The target is a DUF2384 domain-containing protein from Marinobacter, and the binder is a minibinder of 65 residues. The site posed a mixed chemical problem. A greasy strip on the target's helices, including Ala15, Ala19, Leu59, Ile62 and Leu66, called for nonpolar side chains, while the basic residues Arg22, Lys73 and Lys113 lay around it and called for negative charge. A binder had to cover the first without leaving the second unanswered. The poses and the changes in binding described here all came from a computer model, not from experiment, and whether any of these designs really binds is unknown.

Target sequence: MNHAPGETTIEQHRAGLKAAIRILQAWGIEGPDQARILNIDQALVDAPETIDTTAQSQLTKISYLLNIHASLKELFQNPENHSGFMMSINQNPPYYGQRPLDFVLTGKLEAIKEVFESLELLKYGQ

The starting binder had three helices. Helix 2 supplied much of the greasy contact, through Phe22, Phe25, Met26 and Val30. Acidic residues faced the basic ones: Glu4 paired with the target's Lys113, Asp35 with Lys73, and Glu43 with Arg22. The loop after helix 2 placed Leu37 and Phe39 around Ala19 and Arg22.

Starting binder sequence: MAFEEYFNSEDPEEAEKLAKEFGIFMLEGVLDSLDSLDFSEEEQKELRKIAEKRIKELKEELKEM

This is the structural model for those sequences.
Amino acid sequence: MNHAPGETTIEQHRAGLKAAIRILQAWGIEGPDQARILNIDQALVDAPETIDTTAQSQLTKISYLLNIHASLKELFQNPENHSGFMMSINQNPPYYGQRPLDFVLTGKLEAIKEVFESLELLKYGQ
Amino acid sequence: MAFEEYFNSEDPEEAEKLAKEFGIFMLEGVLDSLDSLDFSEEEQKELRKIAEKRIKELKEELKEM
Repeated sequence: MNHAPGETTIEQHRAGLKAAIRILQAWGIEGPDQARILNIDQALVDAPETIDTTAQSQLTKISYLLNIHASLKELFQNPENHSGFMMSINQNPPYYGQRPLDFVLTGKLEAIKEVFESLELLKYGQ
Repeated sequence: MAFEEYFNSEDPEEAEKLAKEFGIFMLEGVLDSLDSLDFSEEEQKELRKIAEKRIKELKEELKEM
């Protein structure tokens, strides 16, 4: 009982969820896959403002998706290259011939986190 | 961000700090995304207001810990 959802926490969750849904849409992911990836009912994809509970695993995925998008914006000035990066076969670690989008499509937090971490390496590493 | 550390922390105060830092991390992601997603101008304004207000609150709370 160290943390209970409050109205502010729910509002924060709704804001993040709305943005994450739009990010997945921008990457060309359809509604059923959006629901599966985010681990929410399809009804919540269609009306994210109606969510009235929080789950930390959902919040973690939302956070990584938002920050993948933010990193793409920092790396690529042309918006076409945001979805282009996600949809293109990538030979570099961790992808080894898969698309970054394929990692997100697994719906697994560890795979989504790998995409984020690879982008952070591109921003700050060589 | 160390969200996994939040779930694994045995220290309640450290767990609370990590939860607040995670909240800031997520909300900064919202702010950074607003101008590149298919939101109306009114939706962008509302989401920015929510995110900025909450980030300010969390930073103040962290400063007092």

## Step 1: I50F

The change I50F, on helix 3, made predicted binding stronger, and it was carried forward. In the starting design, Ile50 touched only Glu11 of the target. Phe50 still lay against Glu11 and also reached Gln12 and Ala15. The likely reason is size: the larger aromatic ring covered more of the target than the isoleucine had. Small contacts also appeared elsewhere, with the binder's Tyr6 meeting Gln56 and its Met26 meeting Leu59.

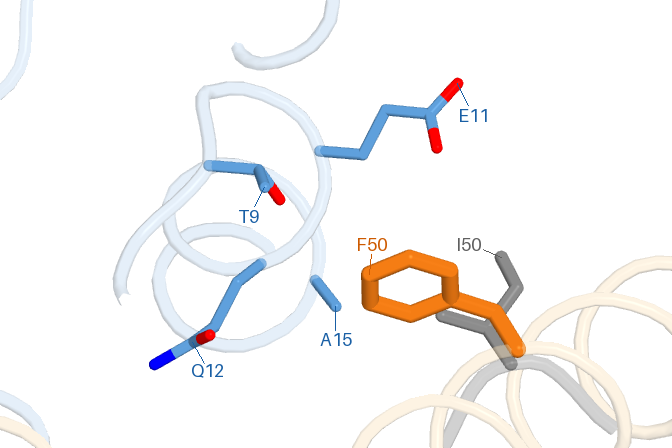
I50F on the binder, with the target's Thr9, Glu11, Gln12 and Ala15. Each close-up shows one of several predicted models, with close polar atoms joined by dashes; the text follows the consensus of the predictions, so the two can differ.

## Step 2: D32E/E43Y

Two changes were made together, D32E at the end of helix 2 and E43Y on helix 3. Predicted binding was weaker, so the incumbent stayed as it was, with Phe50. In the incumbent, the backbone of Asp32 hydrogen-bonded to the target's Lys73, and Glu43 formed a salt bridge with Arg22. The model gave no trustworthy pose for the new pair, so their contacts cannot be read. D32E kept the negative charge, whereas E43Y removed the one facing Arg22, which may have mattered more. The pair was not separated, so this remains a guess.

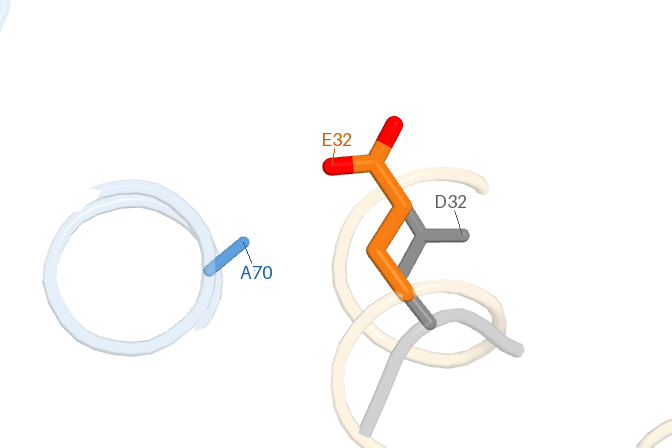
D32E on the binder, with the target's Ala70.

## Step 3: E43A/E61Y

This step joined E43A to E61Y, both on helix 3. The model again predicted weaker binding, and neither change was kept. Glu43 was the partner of the target's Arg22, while Glu61 had no lasting contact with the target. No reliable pose came back for the double variant. Alanine cannot replace the charge that glutamate offered to Arg22, which is a plausible cause of the loss, although a contribution from Tyr61 cannot be excluded.

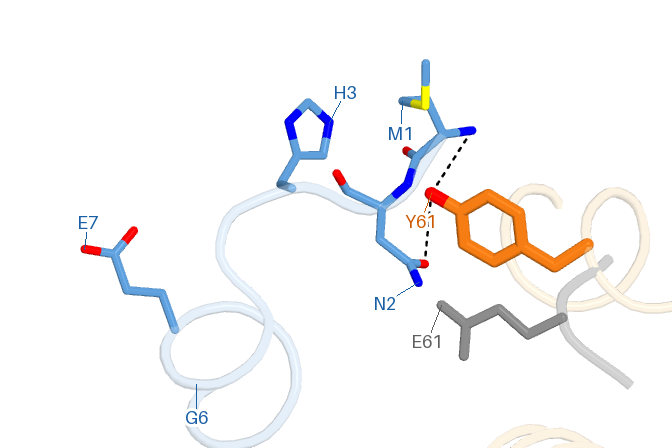
E61Y on the binder, with the target's Met1, Asn2, His3, Gly6 and Glu7.

## Step 4: S36P/L58Y

S36P, in the loop after helix 2, was tried with L58Y on helix 3. Predicted binding became weaker, and the incumbent was unchanged. Ser36 had hydrogen-bonded to the target's His69 and rested against Lys73, while Leu58 made only slight contact with Gln12. The new pose was too uncertain to show what replaced these contacts. Proline's side chain cannot form a hydrogen bond as serine's can, so the lost link to His69 may be part of the answer. The two changes were never tested apart.

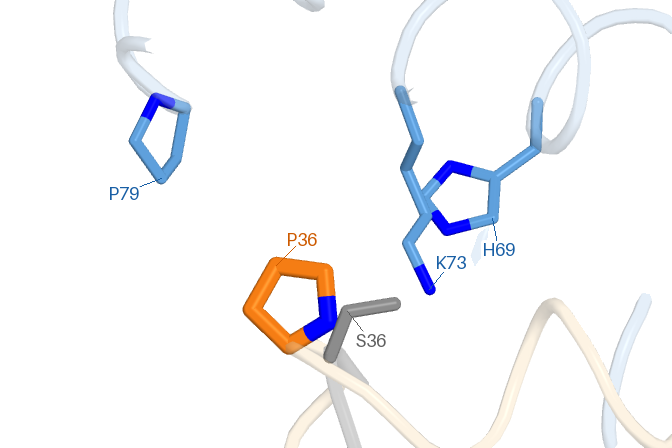
S36P on the binder, with the target's His69, Lys73 and Pro79.

## Step 5: V30N/L37Q

Here V30N on helix 2 was combined with L37Q in the following loop. Predicted binding was much weaker, and both changes were dropped. Val30 had sat against the target's Leu66, and Leu37 had covered Ala19, Arg22, Ile23 and His69. With the two amides in place, the model could no longer settle on a pose. Both changes put a polar group where a greasy one had met nonpolar target residues, which probably explains the drop, though not how it divides between them.

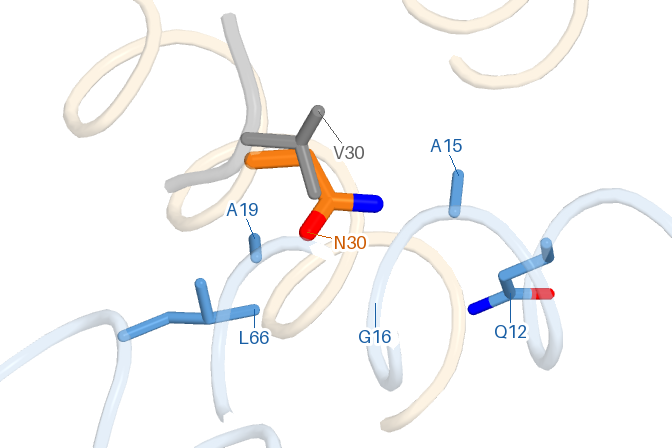
V30N on the binder, with the target's Gln12, Ala15, Gly16, Ala19 and Leu66.

## Step 6: F3Y/F25V

F3Y on helix 1 and F25V on helix 2 were made together. Predicted binding was much stronger, and both changes joined Phe50 in the new incumbent. Phe3 had touched the target's Thr60, Ser63 and Tyr64. Tyr3 lay against Ser63, Tyr64 and Asn67, with a side-chain hydrogen bond to Asn67 and a backbone one to Tyr64. Phe25 had met Ser63, Asn67 and Phe116, but Val25 kept no lasting contact.

Nearby, Glu4 gained a hydrogen bond to Tyr64 and Phe7 reached Leu59, while Tyr6 lost Gln56. One possibility is that the smaller valine left room for helix 1 to sit closer. The step does not show which change brought the gain.

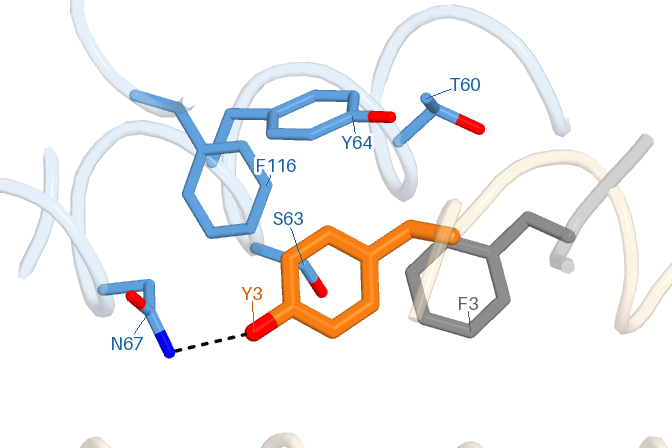
F3Y, with the old binder laid onto the new pose and the target's Thr60, Ser63, Tyr64, Asn67 and Phe116 shown.

## Step 7: S33A

The single change S33A, on helix 2, left predicted binding weaker, and Ser33 was retained. Ser33 had only grazed the target's Ala19, Leu66, His69 and Lys73, and Ala33 still grazed Ala19 and His69. The larger differences lay on helix 1: Tyr3 lost its backbone hydrogen bond to Tyr64 and its packing against Asn67, and Glu4 lost its hydrogen bond to Tyr64. Met26 and Val30 picked up new contacts with His13 and Ala15. The contacts do not explain how so small a change at position 33 would disturb helix 1.

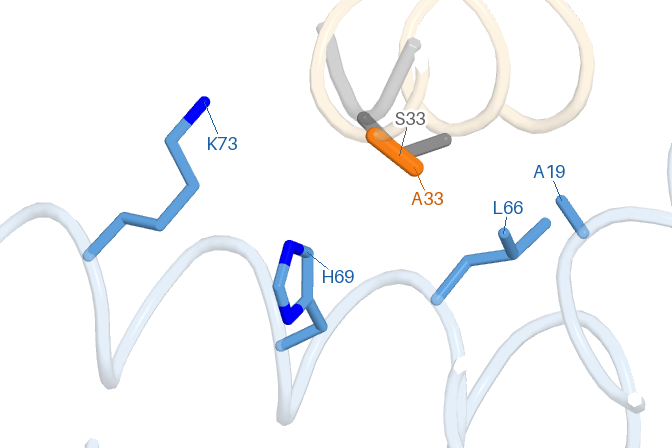
S33A on the binder, with the target's Ala19, Leu66, His69 and Lys73.

## Step 8: F22W

F22W, also on helix 2, was predicted to bind more weakly than the incumbent, which kept Phe22. That phenylalanine had packed against the target's Leu59 and Ser63, and Trp22 held no lasting contact with either. The same helix 1 contacts as in the previous step disappeared too, those of Tyr3 with Tyr64 and Asn67 and that of Glu4 with Tyr64. Tryptophan is larger than phenylalanine, and it may simply have been too big for the space.

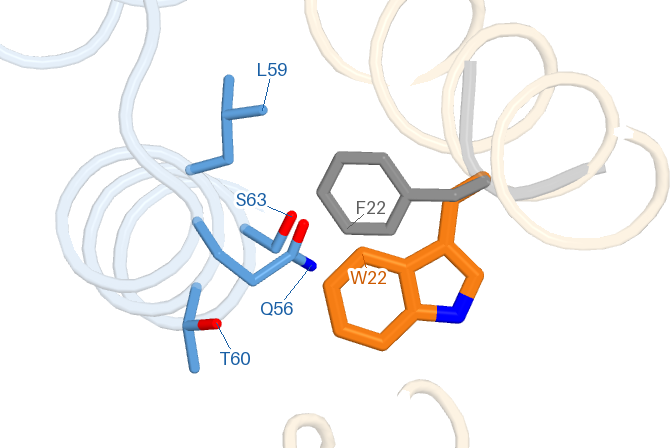
F22W on the binder, with the target's Gln56, Leu59, Thr60 and Ser63.

## Step 9: L47I/E60K

With L47I and E60K, both on helix 3, predicted binding was about the same, and the incumbent stayed. Leu47 had packed on the target's Ala15, while Ile47 only grazed Lys18. Position 60 had no lasting contact before or after, even with its charge reversed. Phe50 lost its contact with Ala15, but Arg54 gained a hydrogen bond to Thr8. These small losses and gains may have offset one another.

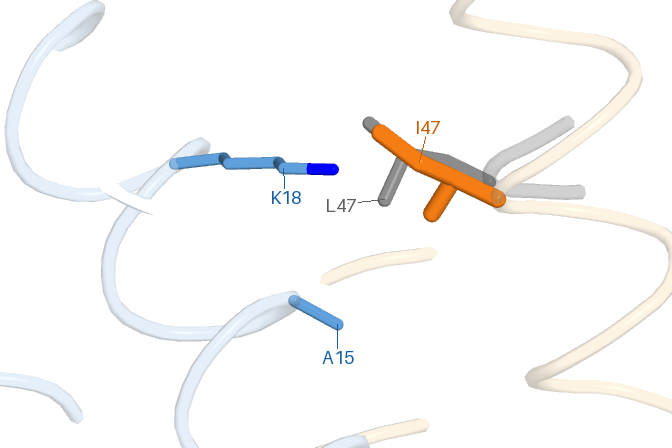
L47I on the binder, with the target's Ala15 and Lys18.

## Step 10: Y3F/M26Q

This step paired Y3F on helix 1 with M26Q on helix 2. Predicted binding did not move appreciably, and neither change was adopted. Phe3 kept the packing on Ser63, Tyr64 and Asn67 and the backbone hydrogen bond to Tyr64, losing only the side-chain bond to Asn67. Met26 had lain against Gln12, Gly16, Leu59 and Ile62. Gln26 kept Ile62 and added hydrogen bonds to Ser63 and to the backbone of Leu59. The new polar contacts may have made up for the lost ones. The result also leaves it open how much the hydroxyl of Tyr3 contributes.

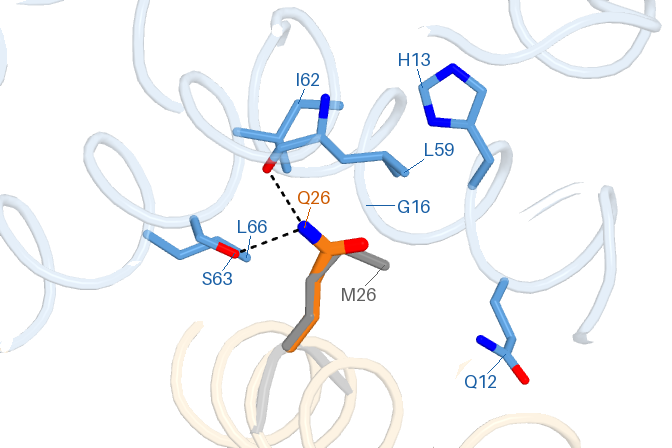
M26Q on the binder, with the target's Gln12, His13, Gly16, Leu59, Ile62, Ser63 and Leu66.

## Step 11: M26F

M26F was tried alone, and predicted binding again came out level with the incumbent, so Met26 remained. Phe26 packed against the same four target residues as methionine had: Gln12, Gly16, Leu59 and Ile62. Around it, Phe7 lost Leu59, Phe22 lost Ser63, and Arg54 lost its hydrogen bond to Gln12. One nonpolar side chain replaced another here, which fits the lack of a clear effect.

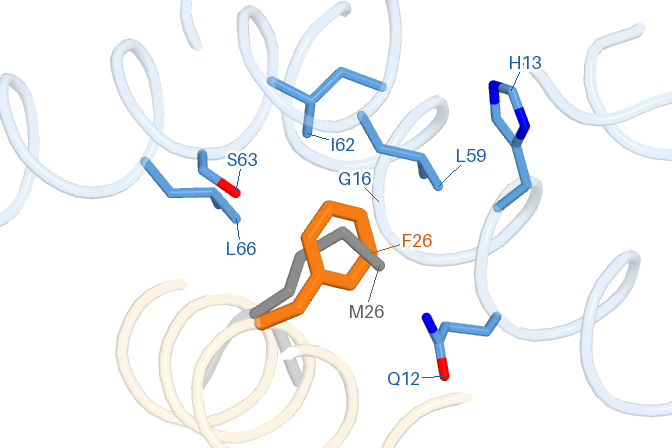
M26F on the binder, with the target's Gln12, His13, Gly16, Leu59, Ile62, Ser63 and Leu66.

## Step 12: G29D/R54F

G29D on helix 2 and R54F on helix 3 were made together, and predicted binding was much weaker. The incumbent kept Gly29 and Arg54. Gly29 had only grazed the target's Leu66, whereas Asp29 packed on it and hydrogen-bonded to Asn67. Arg54 had touched Thr8 and Gln12, with a hydrogen bond to Gln12, while Phe54 met Thr8 and Glu11. Phe7 also lost Leu59, and Met26 lost Ile62. A charged group pressed against greasy Leu66 may have cost more than its new hydrogen bond returned, but the share due to R54F is unknown.

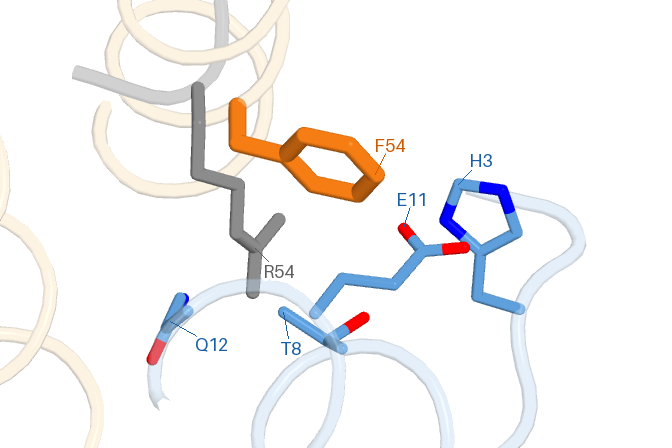
R54F on the binder, with the target's His3, Thr8, Glu11 and Gln12.

## Step 13: F7Y

F7Y, on helix 1, gave weaker predicted binding, and Phe7 stayed. Phe7 had packed on the target's Gln56 and Leu59, but Tyr7 held neither. Tyr3 also lost both its hydrogen bonds, to Tyr64 and Asn67, and its packing on Asn67. The added hydroxyl probably suited the contact with greasy Leu59 poorly.

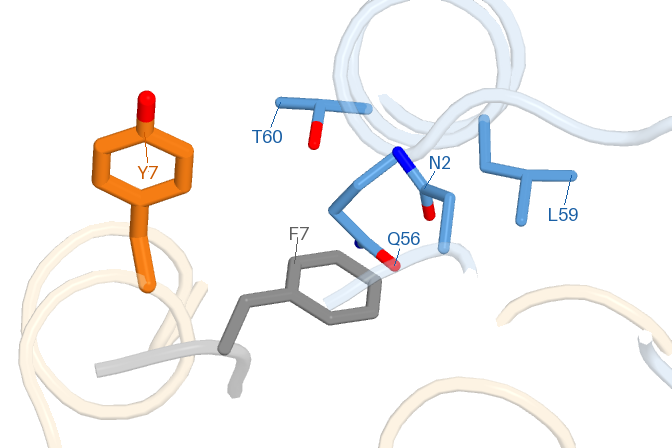
F7Y on the binder, with the target's Asn2, Gln56, Leu59 and Thr60.

## Step 14: E4M/L37W

E4M on helix 1 was combined with L37W in the loop. Predicted binding was much weaker, and neither change was kept. Glu4 had formed a salt bridge with the target's Lys113 and a hydrogen bond to Tyr64, and Leu37 had covered Arg22, Ile23 and His69. The model offered no dependable pose for the pair. Methionine cannot supply the charge that faced Lys113, which may account for some of the loss, but the larger Trp37 could be equally to blame.

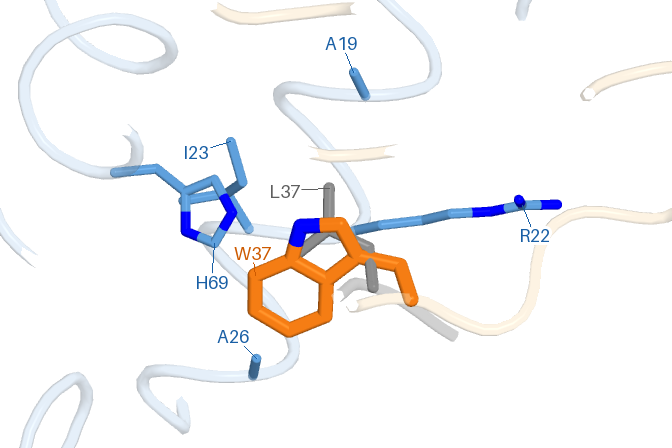
L37W on the binder, with the target's Ala19, Arg22, Ile23, Ala26 and His69.

## Step 15: Y3E/E43D

Y3E on helix 1 came with E43D on helix 3, and the model predicted much weaker binding. Both were rejected. Glu3 lost every lasting contact that Tyr3 had made with Ser63, Tyr64 and Asn67. Glu4 lost Tyr64 and Lys113, and Phe7 lost Leu59. Asp43, by contrast, kept the salt bridge with Arg22. That points towards Y3E, where a charge replaced an aromatic ring, although the two changes were not tested singly.

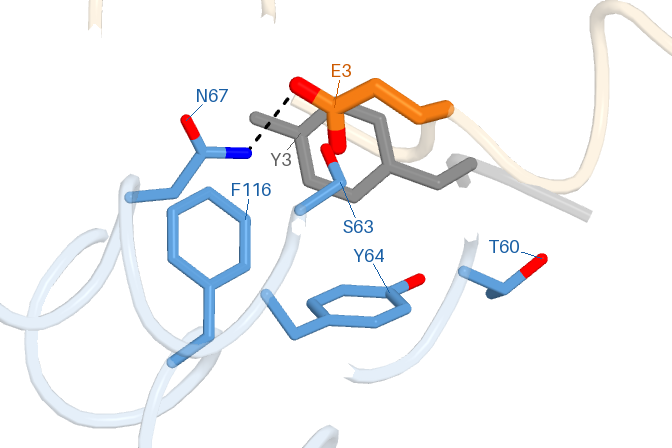
Y3E on the binder, with the target's Thr60, Ser63, Tyr64, Asn67 and Phe116.

## Step 16: E61Q

E61Q, near the end of helix 3, left predicted binding essentially unchanged, and the incumbent stood. Neither Glu61 nor Gln61 had a lasting contact with the target. Arg54 gained a hydrogen bond to Thr8, and Phe50 lost Ala15. A residue that does not touch the target would be expected to matter little.

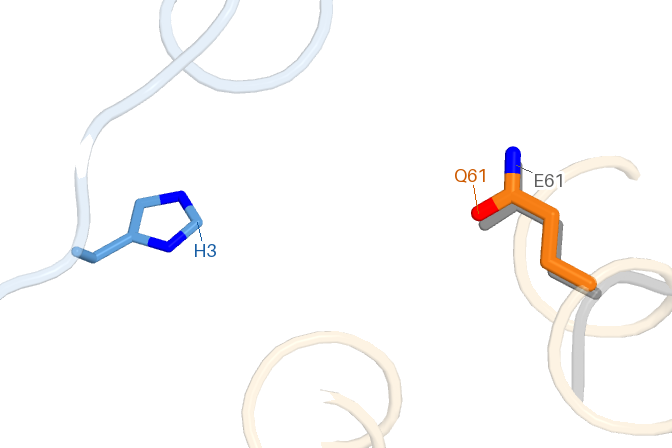
E61Q on the binder, with the target's His3.

## The final design

The best design overall was the incumbent from step 6, which carried F3Y, F25V and I50F. Its predicted binding was much stronger than that of the starting binder.

Final binder sequence: MAYEEYFNSEDPEEAEKLAKEFGIVMLEGVLDSLDSLDFSEEEQKELRKFAEKRIKELKEELKEM

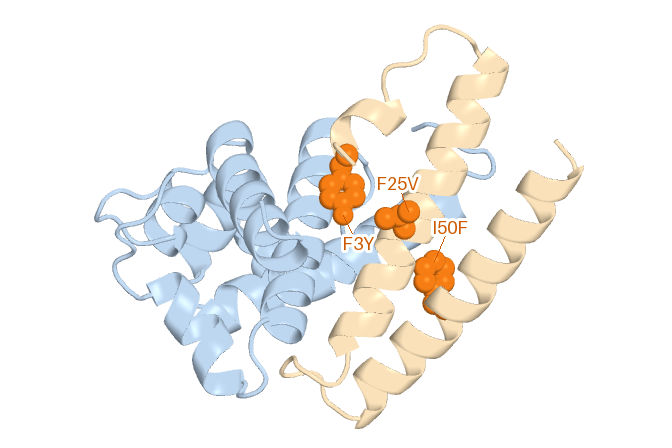
The whole final complex, with the target in pale blue, the binder in pale orange and the side chains that differ from the start as orange spheres.

## What this target wants from a binder

The predictions favor an aromatic residue at position 3, beside the target's Ser63, Tyr64 and Asn67. Tyrosine was part of the largest gain, phenylalanine held level when paired with M26Q, and glutamate came with a large loss. They also favor phenylalanine at 7 and 22, against Leu59, since F7Y and F22W each weakened predicted binding alone. Phenylalanine at 50 was the clearest single gain. Position 26 was tolerant, accepting phenylalanine alone and glutamine alongside Y3F.

Val30 and Leu37 are best left nonpolar, and a bulky tryptophan at 37 looks risky, though these positions were only changed in pairs. Ser33 is worth keeping, even if its contacts do not show why. Negative charge seems to suit positions 4 and 43, facing Lys113 and Arg22, with the same caution about paired changes. Asp35 faces Lys73 in the same way, but it was never varied. Positions 60 and 61 touch nothing steadily and offer little to gain. The main things to avoid are polar or charged groups against the greasy strip and the loss of acids that face the basic residues.